On the target, a tail assembly chaperone, the binder covers a mostly helical surface. Greasy side chains form its middle, arginines and lysines crowd one side, and a strand and a loop add an edge with both oily and acidic residues. No binding result given here was observed at the bench: structures and outcomes alike are computed.

Target sequence: MDFNAKYNSRAAAEAGAPMQILDPITGEPIMDGDKPCRVIVRGVASKSMQAKLRAKQKAAMMSKKAKGDDEEDEARVMEDVHMQLIEGAAPFVVGFENVERDGKPATVDDVEWFLDLTFPEMGVKEDKDGNTITDKDGSPVFEMKNSPFARQIGEFAGKQANFLGNAKSG

Starting binder sequence: SKEETIEILYKFYDEFSDLKREIMKVESKSPLGPYVKELYDFAFNILKAFLEQPEFFDEEIEEYIKFMLENLKDLLERLR

The two are predicted to dock like this:
Amino acid sequence: MDFNAKYNSRAAAEAGAPMQILDPITGEPIMDGDKPCRVIVRGVASKSMQAKLRAKQKAAMMSKKAKGDDEEDEARVMEDVHMQLIEGAAPFVVGFENVERDGKPATVDDVEWFLDLTFPEMGVKEDKDGNTITDKDGSPVFEMKNSPFARQIGEFAGKQANFLGNAKSG
Amino acid sequence: SKEETIEILYKFYDEFSDLKREIMKVESKSPLGPYVKELYDFAFNILKAFLEQPEFFDEEIEEYIKFMLENLKDLLERLR
């Protein structure tokens, strides 16, 4: 096996590549004037991402065991799932371009804040007149309304081409 | 070995495929459904990435995928 070819691929994944941030509802590129707003994302070949992912998983597992005997509140379970999405996506982020938090350039310390800006939005399906669409039993039909930033990061990081200079830049 | 790694990855792929079918049955019928679907999609995208790049698959990632499968199965039972 050619270690130079393999090593270069891992080094590129570790350094990260810029991901164009898309509007979670419209799918349009998020821009600051003519400047694209981007996240710098590690690839799956990154050892530091892999190590952080396992560490975050262990922490999440220990917390779940401490709480998991009583799940009375579906809203609390939804919040826990949202936190798991943040914890899963955060290890992939090394930085930002043209993203500000309170007037300051965002850094890797802001990644959880950034991921918390969007989360899976569910809603009832509605007809053209705004009436709730129901199933045979009269219960609402639920559907997803957006594409969260955590989802965009996961899809980007999984494509080797994004880290080899052949990437389809979005 | 590489052959053992690919066999493990395809076993995981089959488990995710089974979960997808079960999630799709209940996704639209619960407020929790869309959240479970997003977590599924995130974990599955990571698996697919290692199917493309199996040489970078290791025990740390194997344990992560096992955890995610267990977690998704537990969440799916709440949807039923």

The binder's second helix lies over the greasy middle. Its Leu32, Tyr35, Leu39 and Phe42 meet target residues such as Met78, Val81 and Leu85, while its Glu38 forms a salt bridge with target Arg151. The binder's third helix runs past target Gln50, Arg54 and Gln57, with Glu60 paired to Arg54 and Asp74 to Lys64. This starting design is the first current lead.

## Variant 1: helix 2 and the loop after it

Problem: Take A43S/E52K/F56E. In the binder, Ala43 has no steady contact, Glu52 grazes target Gly158 and Gln160, and Phe56 lies against target Ser9, Arg10 and Ala45. Is this variant a gain or a loss for binding, in your view?

Solution: Seemingly a loss, and a plain one, in the model's prediction. The current lead stays. Glu56 gains salt bridges with target Arg10 and Lys47, as opposite charges should, yet the total falls. The contacts don't explain why, and the three mutations can't be separated.

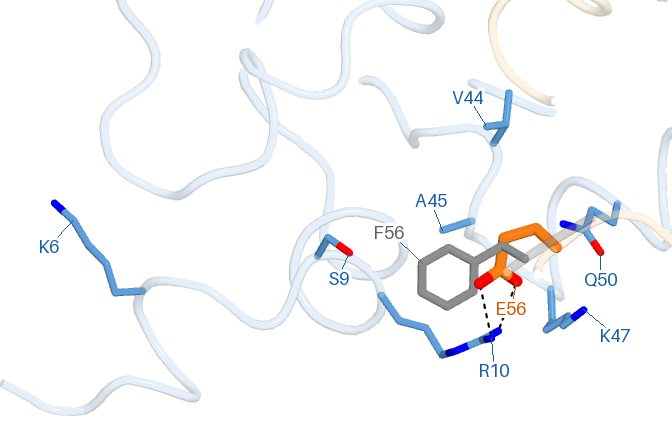
Close-up of F56E, with the old side chain gray, the new one orange and target residues Arg10, Ala45, Lys47 and Gln50 among those in blue. Throughout, dashed lines are the polar contacts of just the one model drawn; the discussion ignores those that don't recur across predictions.

## Variant 2: the charge at 38

Problem: Take E38R/Q53N/E60Q. Binder Glu38 touches target Leu85 and Met144 and is salt-bridged to Arg151; Gln53 rests on target Gln160; Glu60 is salt-bridged to target Arg54. Does the variant compromise recognition of the target?

Solution: Yes, recognition is predicted to be badly compromised, so the current lead stays. Arg38 now sits near target Arg151, and Gln60 keeps contact with Arg54 but loses the salt bridge. Like charges facing each other at 38 probably contribute, though Q53N and E60Q came along too.

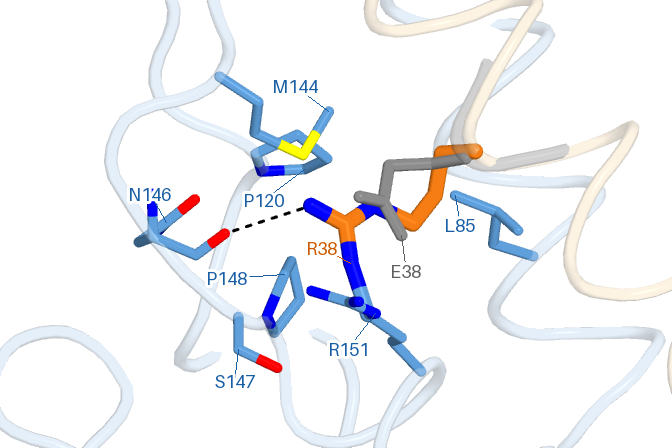
Close-up of E38R, with target residues Leu85, Met144, Asn146 and Arg151 among those drawn.

## Variant 3: a smaller 35, a larger 49

Problem: Take Y35S/A49F/I61L. Binder Tyr35 covers target Met78, Val81, Pro120 and Met122 and hydrogen-bonds to the backbone of Pro120. Ala49 sits on target Val44 and Gly158, and Ile61 on Gln50. Does the variant strengthen how the binder holds onto the target?

Solution: No, binding is predicted to get plainly weaker, and the current lead stays. Ser35 only brushes Met78, Val81 and Met144. Phe49 reaches target Ala45 and Gln160, while Leu61 still meets Gln50. The likely cost is the lost bulk at 35, but no mutation was tested alone.

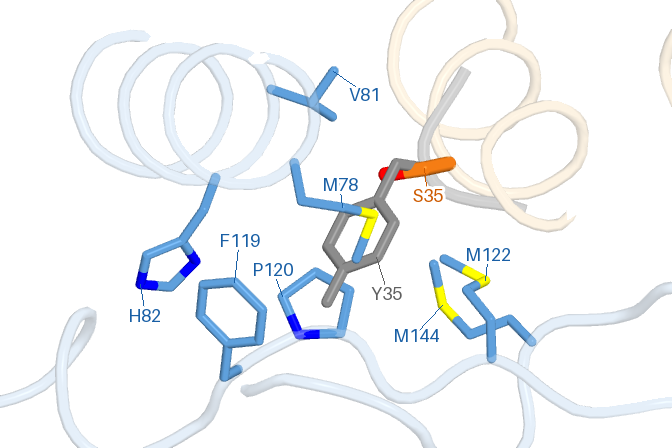
Close-up of Y35S, with target residues Met78, Val81, Pro120 and Met122 among those drawn.

## Variant 4: a lysine at 31

Problem: Take P31K/N45S/Q53N. Binder Pro31 lies on target Phe142, Asn45 grazes Gly154 and Glu155, and Gln53 touches Gln160. If we introduced these mutations, should we expect the binder to improve?

Solution: No, expect a steep decline, by prediction; the current lead stays. Lys31 does find a salt bridge with target Glu74, but the whole binder shifts, and Ala49 and Phe50 both leave target Val44. One new ion pair evidently doesn't offset the rest. Which mutation causes the shift is unclear.

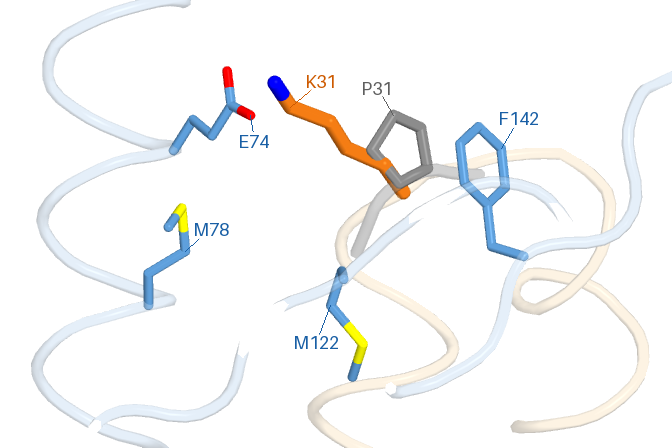
Close-up of P31K, with target residues Glu74, Met78, Met122 and Phe142 drawn.

## Variant 5: reshaping the greasy middle

Problem: Take L39M/F42L/E52T/E60Y. Binder Leu39 sits on target Gln84 and Leu85; Phe42 spans Leu85, Gly88, Ala89, Phe92 and Gly154; Glu52 grazes Gly158 and Gln160; Glu60 is salt-bridged to Arg54. Suppose this variant might be ordered: does it bind better or worse than the current lead?

Solution: Worse; predicted binding drops far, and the current lead stays. Leu42 keeps only Leu85 and Gly88, Met39 trades Leu85 for Val81, and Tyr60 touches Arg54 without a salt bridge. Lost greasy contact at 42 is a plausible part of the cost, shared among four mutations.

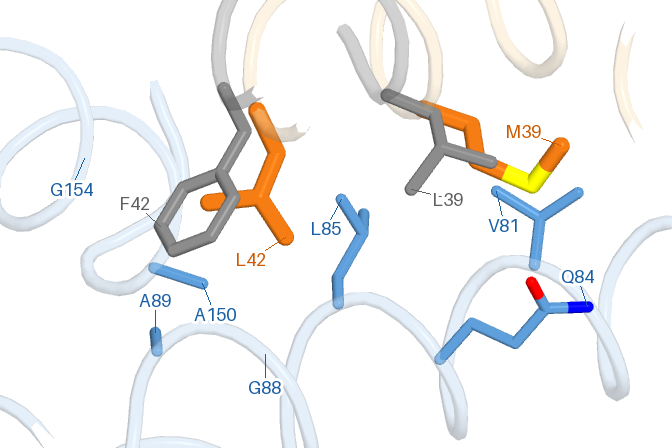
Close-up of F42L and L39M, with target residues Val81, Leu85, Gly88 and Ala89 among those drawn.

## Variant 6: histidine at 38

Problem: Take E38H/E55G/Y64Q. Binder Glu38 holds its salt bridge with target Arg151, Glu55 has no steady contact, and Tyr64 lies on target Leu53 and Gln57. Gain or loss?

Solution: Seemingly a loss, plain but not extreme, as modelled. The current lead stays. His38 still touches Arg151 and also meets Pro120, but the salt bridge is gone. Gln64 keeps both old neighbors. Losing the negative charge at 38 is the likeliest reason, with E55G and Y64Q not excluded.

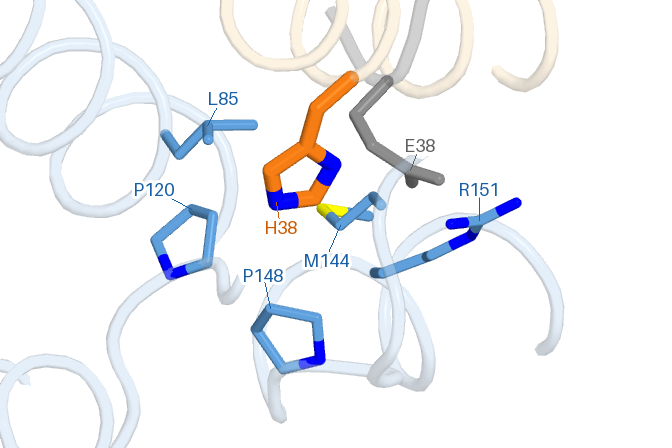
Close-up of E38H, with target residues Leu85, Pro120, Met144 and Arg151 among those drawn.

## Variant 7: proline to leucine at 34

Problem: Take K25E/K29L/P34L/E60D. Binder Lys25 has no steady contact, Lys29 skims target Asp135 and Phe142, Pro34 rests on Met122 and Glu143, and Glu60 is salt-bridged to Arg54. Does the variant compromise recognition?

Solution: No, recognition is predicted to improve plainly. All four mutations are carried forward in the new current lead. Leu34 adds target Phe142 to its contacts, Asp60 touches Gln50 and Arg54, and the binder's Asp58 now pairs with Lys47. Extra greasy contact at 34 may help, but no single mutation earns the credit.

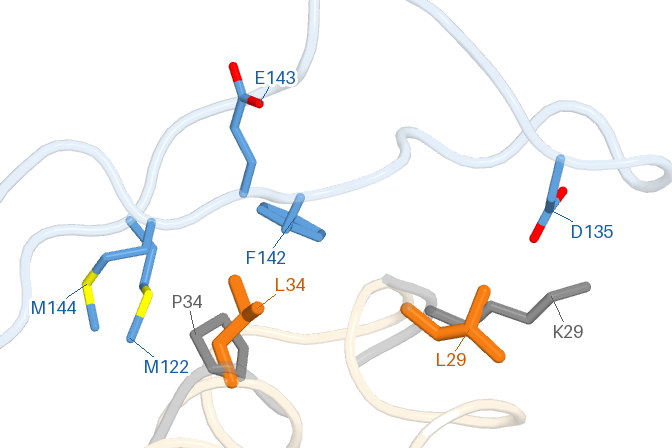
Close-up of P34L and K29L, with target residues Met122, Asp135, Phe142 and Glu143 among those drawn.

## Variant 8: three changes around the loop

Problem: Take E52K/Q53N/F56E. Binder Glu52 brushes target Gly158 and Gln160, Gln53 sits on Gln160, and Phe56 covers Ser9, Arg10 and Ala45. Does this strengthen the hold on the target?

Solution: No, binding is predicted to get plainly weaker, and the current lead stays. Lys52 loses steady contact, Asn53 merely skims Val44, and Glu56 touches Ala45 without an ion pair to Arg10. The shorter Asn53 may reach less well, but the mutations remain entangled.

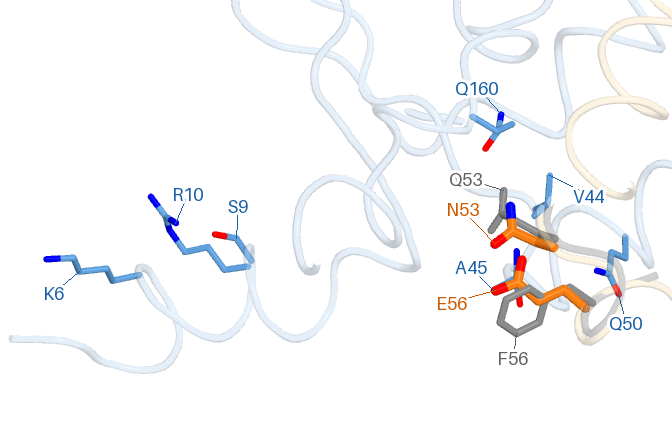
Close-up of F56E and Q53N, with target residues Arg10, Val44, Ala45 and Gln160 among those drawn.

## Variant 9: the loop again, with new partners

Problem: Take F56E/F57V/L79V. Binder Phe56 again lies on target Ser9, Arg10 and Ala45; Phe57 and Leu79 have no steady contact. Should we expect the binder to improve?

Solution: No, expect no meaningful change, by prediction; the current lead stays. Glu56 now forms a salt bridge with target Arg10, while Val57 just grazes Gln50. Opposite charge may make up for the lost aromatic ring at 56.

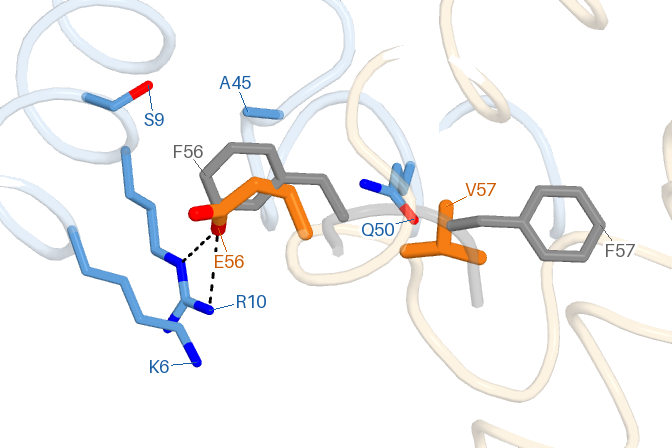
Close-up of F56E and F57V, with target residues Ser9, Arg10, Ala45 and Gln50 among those drawn.

## Variant 10: S30N and K48E join the loop change

Problem: Take S30N/K48E/F56E. Binder Ser30 slightly touches target Glu74 and Phe142, Lys48 has no steady contact, and Phe56 keeps its usual neighbors. Is it better or worse than the current lead?

Solution: Better; binding is predicted to improve plainly, and all three mutations are carried forward in a new current lead. Asn30 hydrogen-bonds to target Glu74, and Glu56 pairs with Arg10. Those polar contacts suit charged partners, but the gain can't be divided among the three.

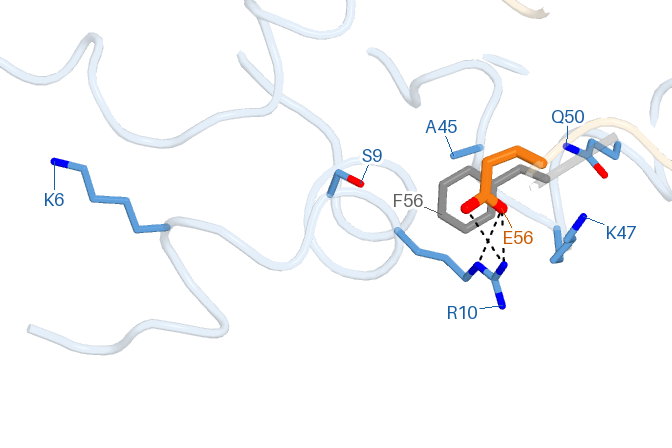
Close-up of F56E, with target residues Arg10, Ala45, Lys47 and Gln50 among those drawn.

## Variant 11: histidine at 42

Problem: Take L32F/F42H/E63Q. Binder Leu32 touches target Glu74 and Met78; Phe42 covers Leu85, Gly88, Ala89 and Gly154; Glu63 lies on Arg54, and its backbone hydrogen-bonds to Gln57. Gain or loss?

Solution: Seemingly neither; a predicted wash, so the current lead stays. Phe32 swaps Met78 for Met122. His42 keeps most of its contacts and hydrogen-bonds to the backbone of target Gly88. That polar contact may balance the smaller ring's cost.

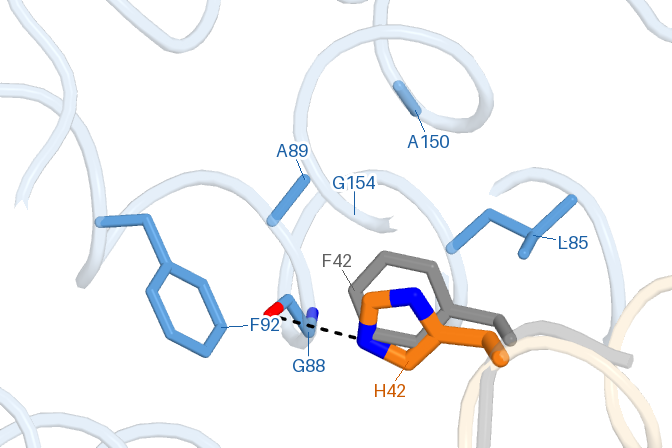
Close-up of F42H, with target residues Leu85, Gly88, Ala89 and Gly154 among those drawn.

## Variant 12: leucines at 50 and 56

Problem: Take P31E/N45S/F50L/E56L. Binder Pro31 lies on target Met122 and Phe142, Asn45 hydrogen-bonds to the backbone of Gly154, Phe50 meets Val44, and Glu56 is salt-bridged to Arg10. Does the variant compromise recognition?

Solution: Yes, severely, by prediction; the current lead stays. Glu31 keeps its neighbors, but Ser45 and Leu50 lose steady contact and Leu56 retains only Ala45. An uncharged side chain can't pair with Arg10, one likely loss among several.

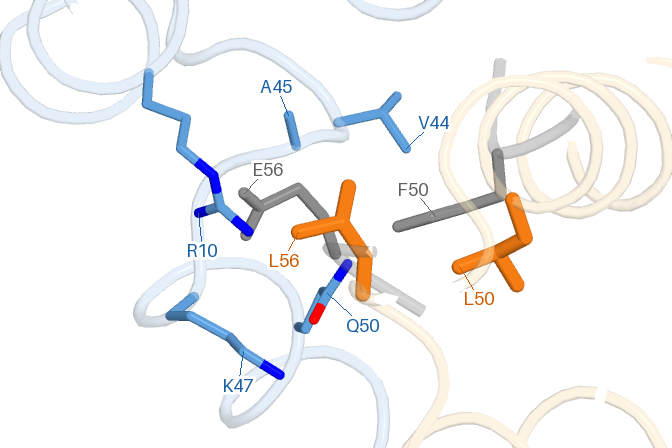
Close-up of E56L and F50L, with target residues Arg10, Val44, Ala45 and Lys47 among those drawn.

## Variant 13: new positive charges

Problem: Take L39K/E52A/E63R. Binder Leu39 rests on target Gln84 and Leu85, Glu52 grazes Gly158, and Glu63 touches Arg54. Does this strengthen the hold?

Solution: No, binding is predicted to get far weaker, and the current lead stays. The model settles on no reliable placement, so new contacts can't be read. Lysine is a poor match for a greasy site, and arginine for a neighboring Arg54; either could contribute.

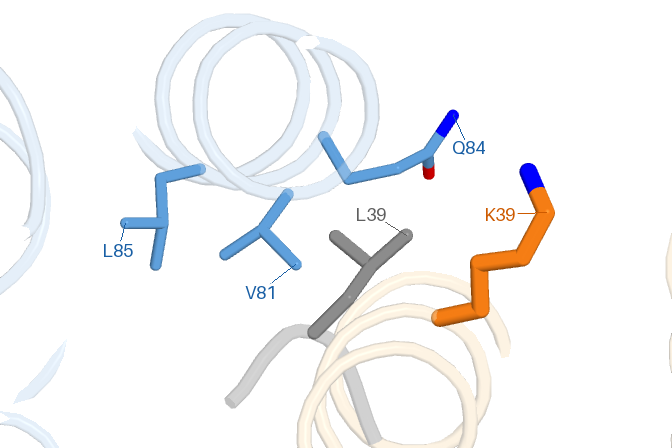
Close-up of L39K, with target residues Val81, Gln84 and Leu85 drawn.

## Variant 14: four changes along helix 3 and its approach

Problem: Take D58S/Y64H/D74W/L79H. Binder Asp58 pairs with target Lys47, Tyr64 touches Leu53, Asp74 pairs with Lys64, and Leu79 meets Glu74 and Val77. Should we expect improvement?

Solution: No, expect a plain decline, as predicted; the current lead stays. Ser58 hydrogen-bonds to Gln50 instead, His64 keeps Leu53, Trp74 rests on Lys64, and His79 keeps only Val77. Two salt bridges to lysines disappear, a likely shared cost.

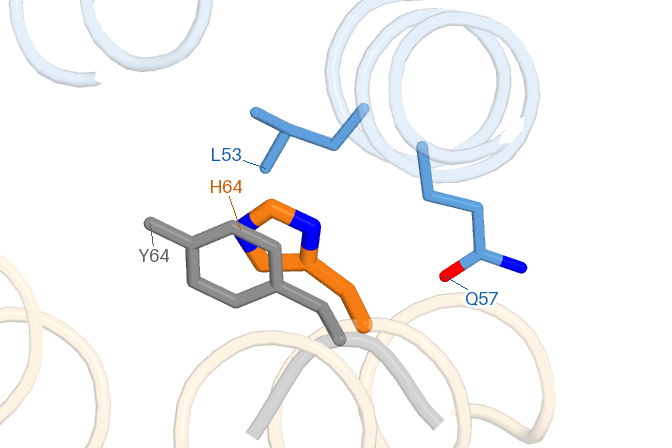
Close-up of Y64H, with target residues Leu53 and Gln57 drawn.

## Variant 15: glutamine at 38

Problem: Take E38Q/F50M/Y64V. Binder Glu38 touches target Met144 and pairs with Arg151, Phe50 meets Val44, and Tyr64 meets Leu53. Better or worse than the current lead?

Solution: Neither, it is predicted to be about the same, and the current lead stays. Gln38 hydrogen-bonds to Arg151, Met50 barely reaches Val44, and Val64 gains Arg54 and Gln57. A neutral polar group at 38 apparently still suits Arg151.

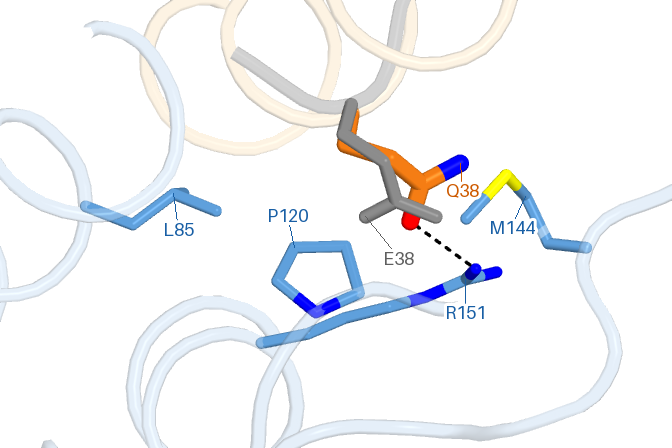
Close-up of E38Q, with target residues Leu85, Pro120, Met144 and Arg151 drawn.

## Variant 16: small changes of shape

Problem: Take L39I/I61V/N71Q. Binder Leu39 sits on target Gln84 and Leu85, Ile61 on Gln50, and Asn71 hydrogen-bonds to Gln84. Gain or loss?

Solution: Seemingly a loss, a plain one by prediction; the current lead stays. Ile39 even adds Val81, and Val61 keeps Gln50, but Gln71 touches Gln84 without the hydrogen bond. That may matter; the contacts offer little else.

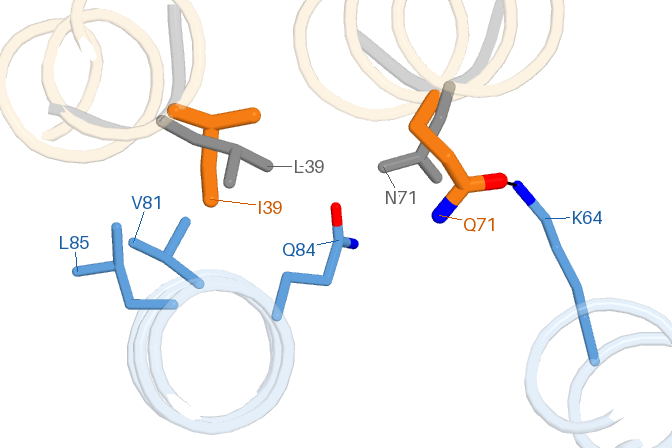
Close-up of L39I and N71Q, with target residues Lys64, Val81, Gln84 and Leu85 drawn.

## Variant 17: tryptophan at 35

Problem: Take L32G/Y35W/Y64F/L79K. Binder Leu32 touches target Glu74 and Met78; Tyr35 covers Met78, Val81, Pro120, Met122 and Met144 and hydrogen-bonds to the backbone of Pro120; Tyr64 meets Leu53; Leu79 meets Glu74 and Val77. Does the variant compromise recognition?

Solution: Yes, recognition is predicted to be badly compromised, and the current lead stays. Trp35 loses Pro120, Met122 and Met144, Gly32 and Lys79 only graze the target, and Phe64 keeps Leu53. Glycine has no side chain to fill a greasy site, a probable part of the loss.

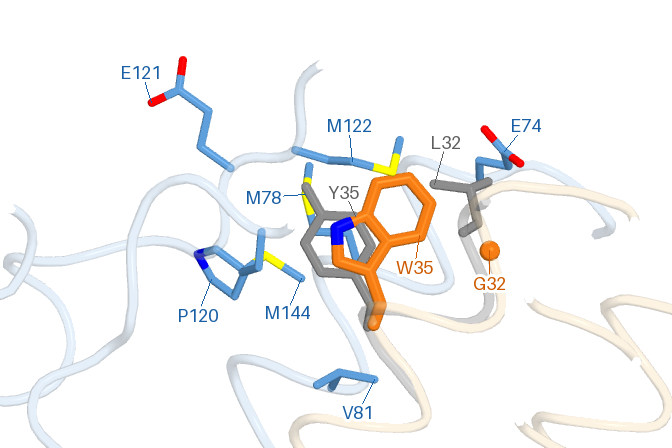
Close-up of Y35W and L32G, with target residues Glu74, Met78, Pro120 and Met122 among those drawn.

## What this target wants from a binder

The overall best is the S30N/K48E/F56E variant, built on K25E/K29L/P34L/E60D. It is predicted to bind far better than the starting design.

Final binder sequence: SKEETIEILYKFYDEFSDLKREIMEVESLNPLGLYVKELYDFAFNILEAFLEQPEEFDEDIEEYIKFMLENLKDLLERLR

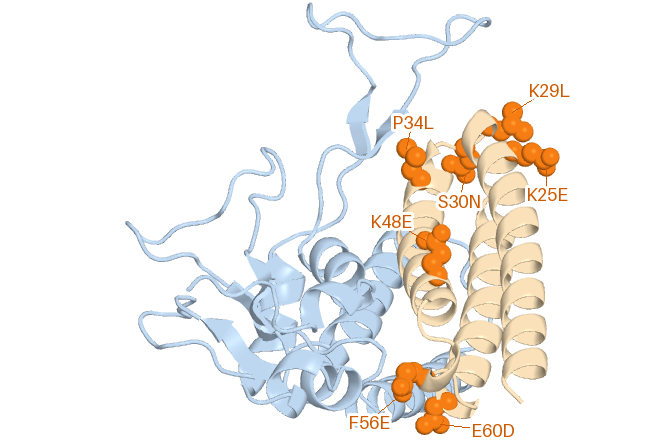
The whole final complex, with the target pale blue, the binder pale orange and the side chains that differ from the start shown as orange spheres.

The predictions favor a greasy second helix. Binder positions 31, 35 and 39 lie along it, and every variant that changed them lost, though always with other mutations aboard. Tyr35 looks valuable for both its ring and its hydrogen bond, since neither serine nor tryptophan kept its contacts. Leu34 belongs to a winning set. Position 32 accepts phenylalanine, and 42 accepts histidine, in a variant that broke even.

Opposite target Arg151, position 38 favors glutamate, with glutamine a workable substitute; histidine and arginine both appear in losing variants. Near target Arg10, glutamate at 56 can replace phenylalanine, but its success varies with its companions. At 60, aspartate sits in a winning set, while glutamine and tyrosine sit in large losses. Acids at 58 and 74 answer target lysines, though their removal was tested only together.

What to avoid is added positive charge: every variant that introduced a lysine or arginine is predicted to lose, even where lysine found an acidic partner. Changes at 45, 52, 53 and 61 also appear only in losing variants, so the cautious choice is to leave them alone until each is tested singly.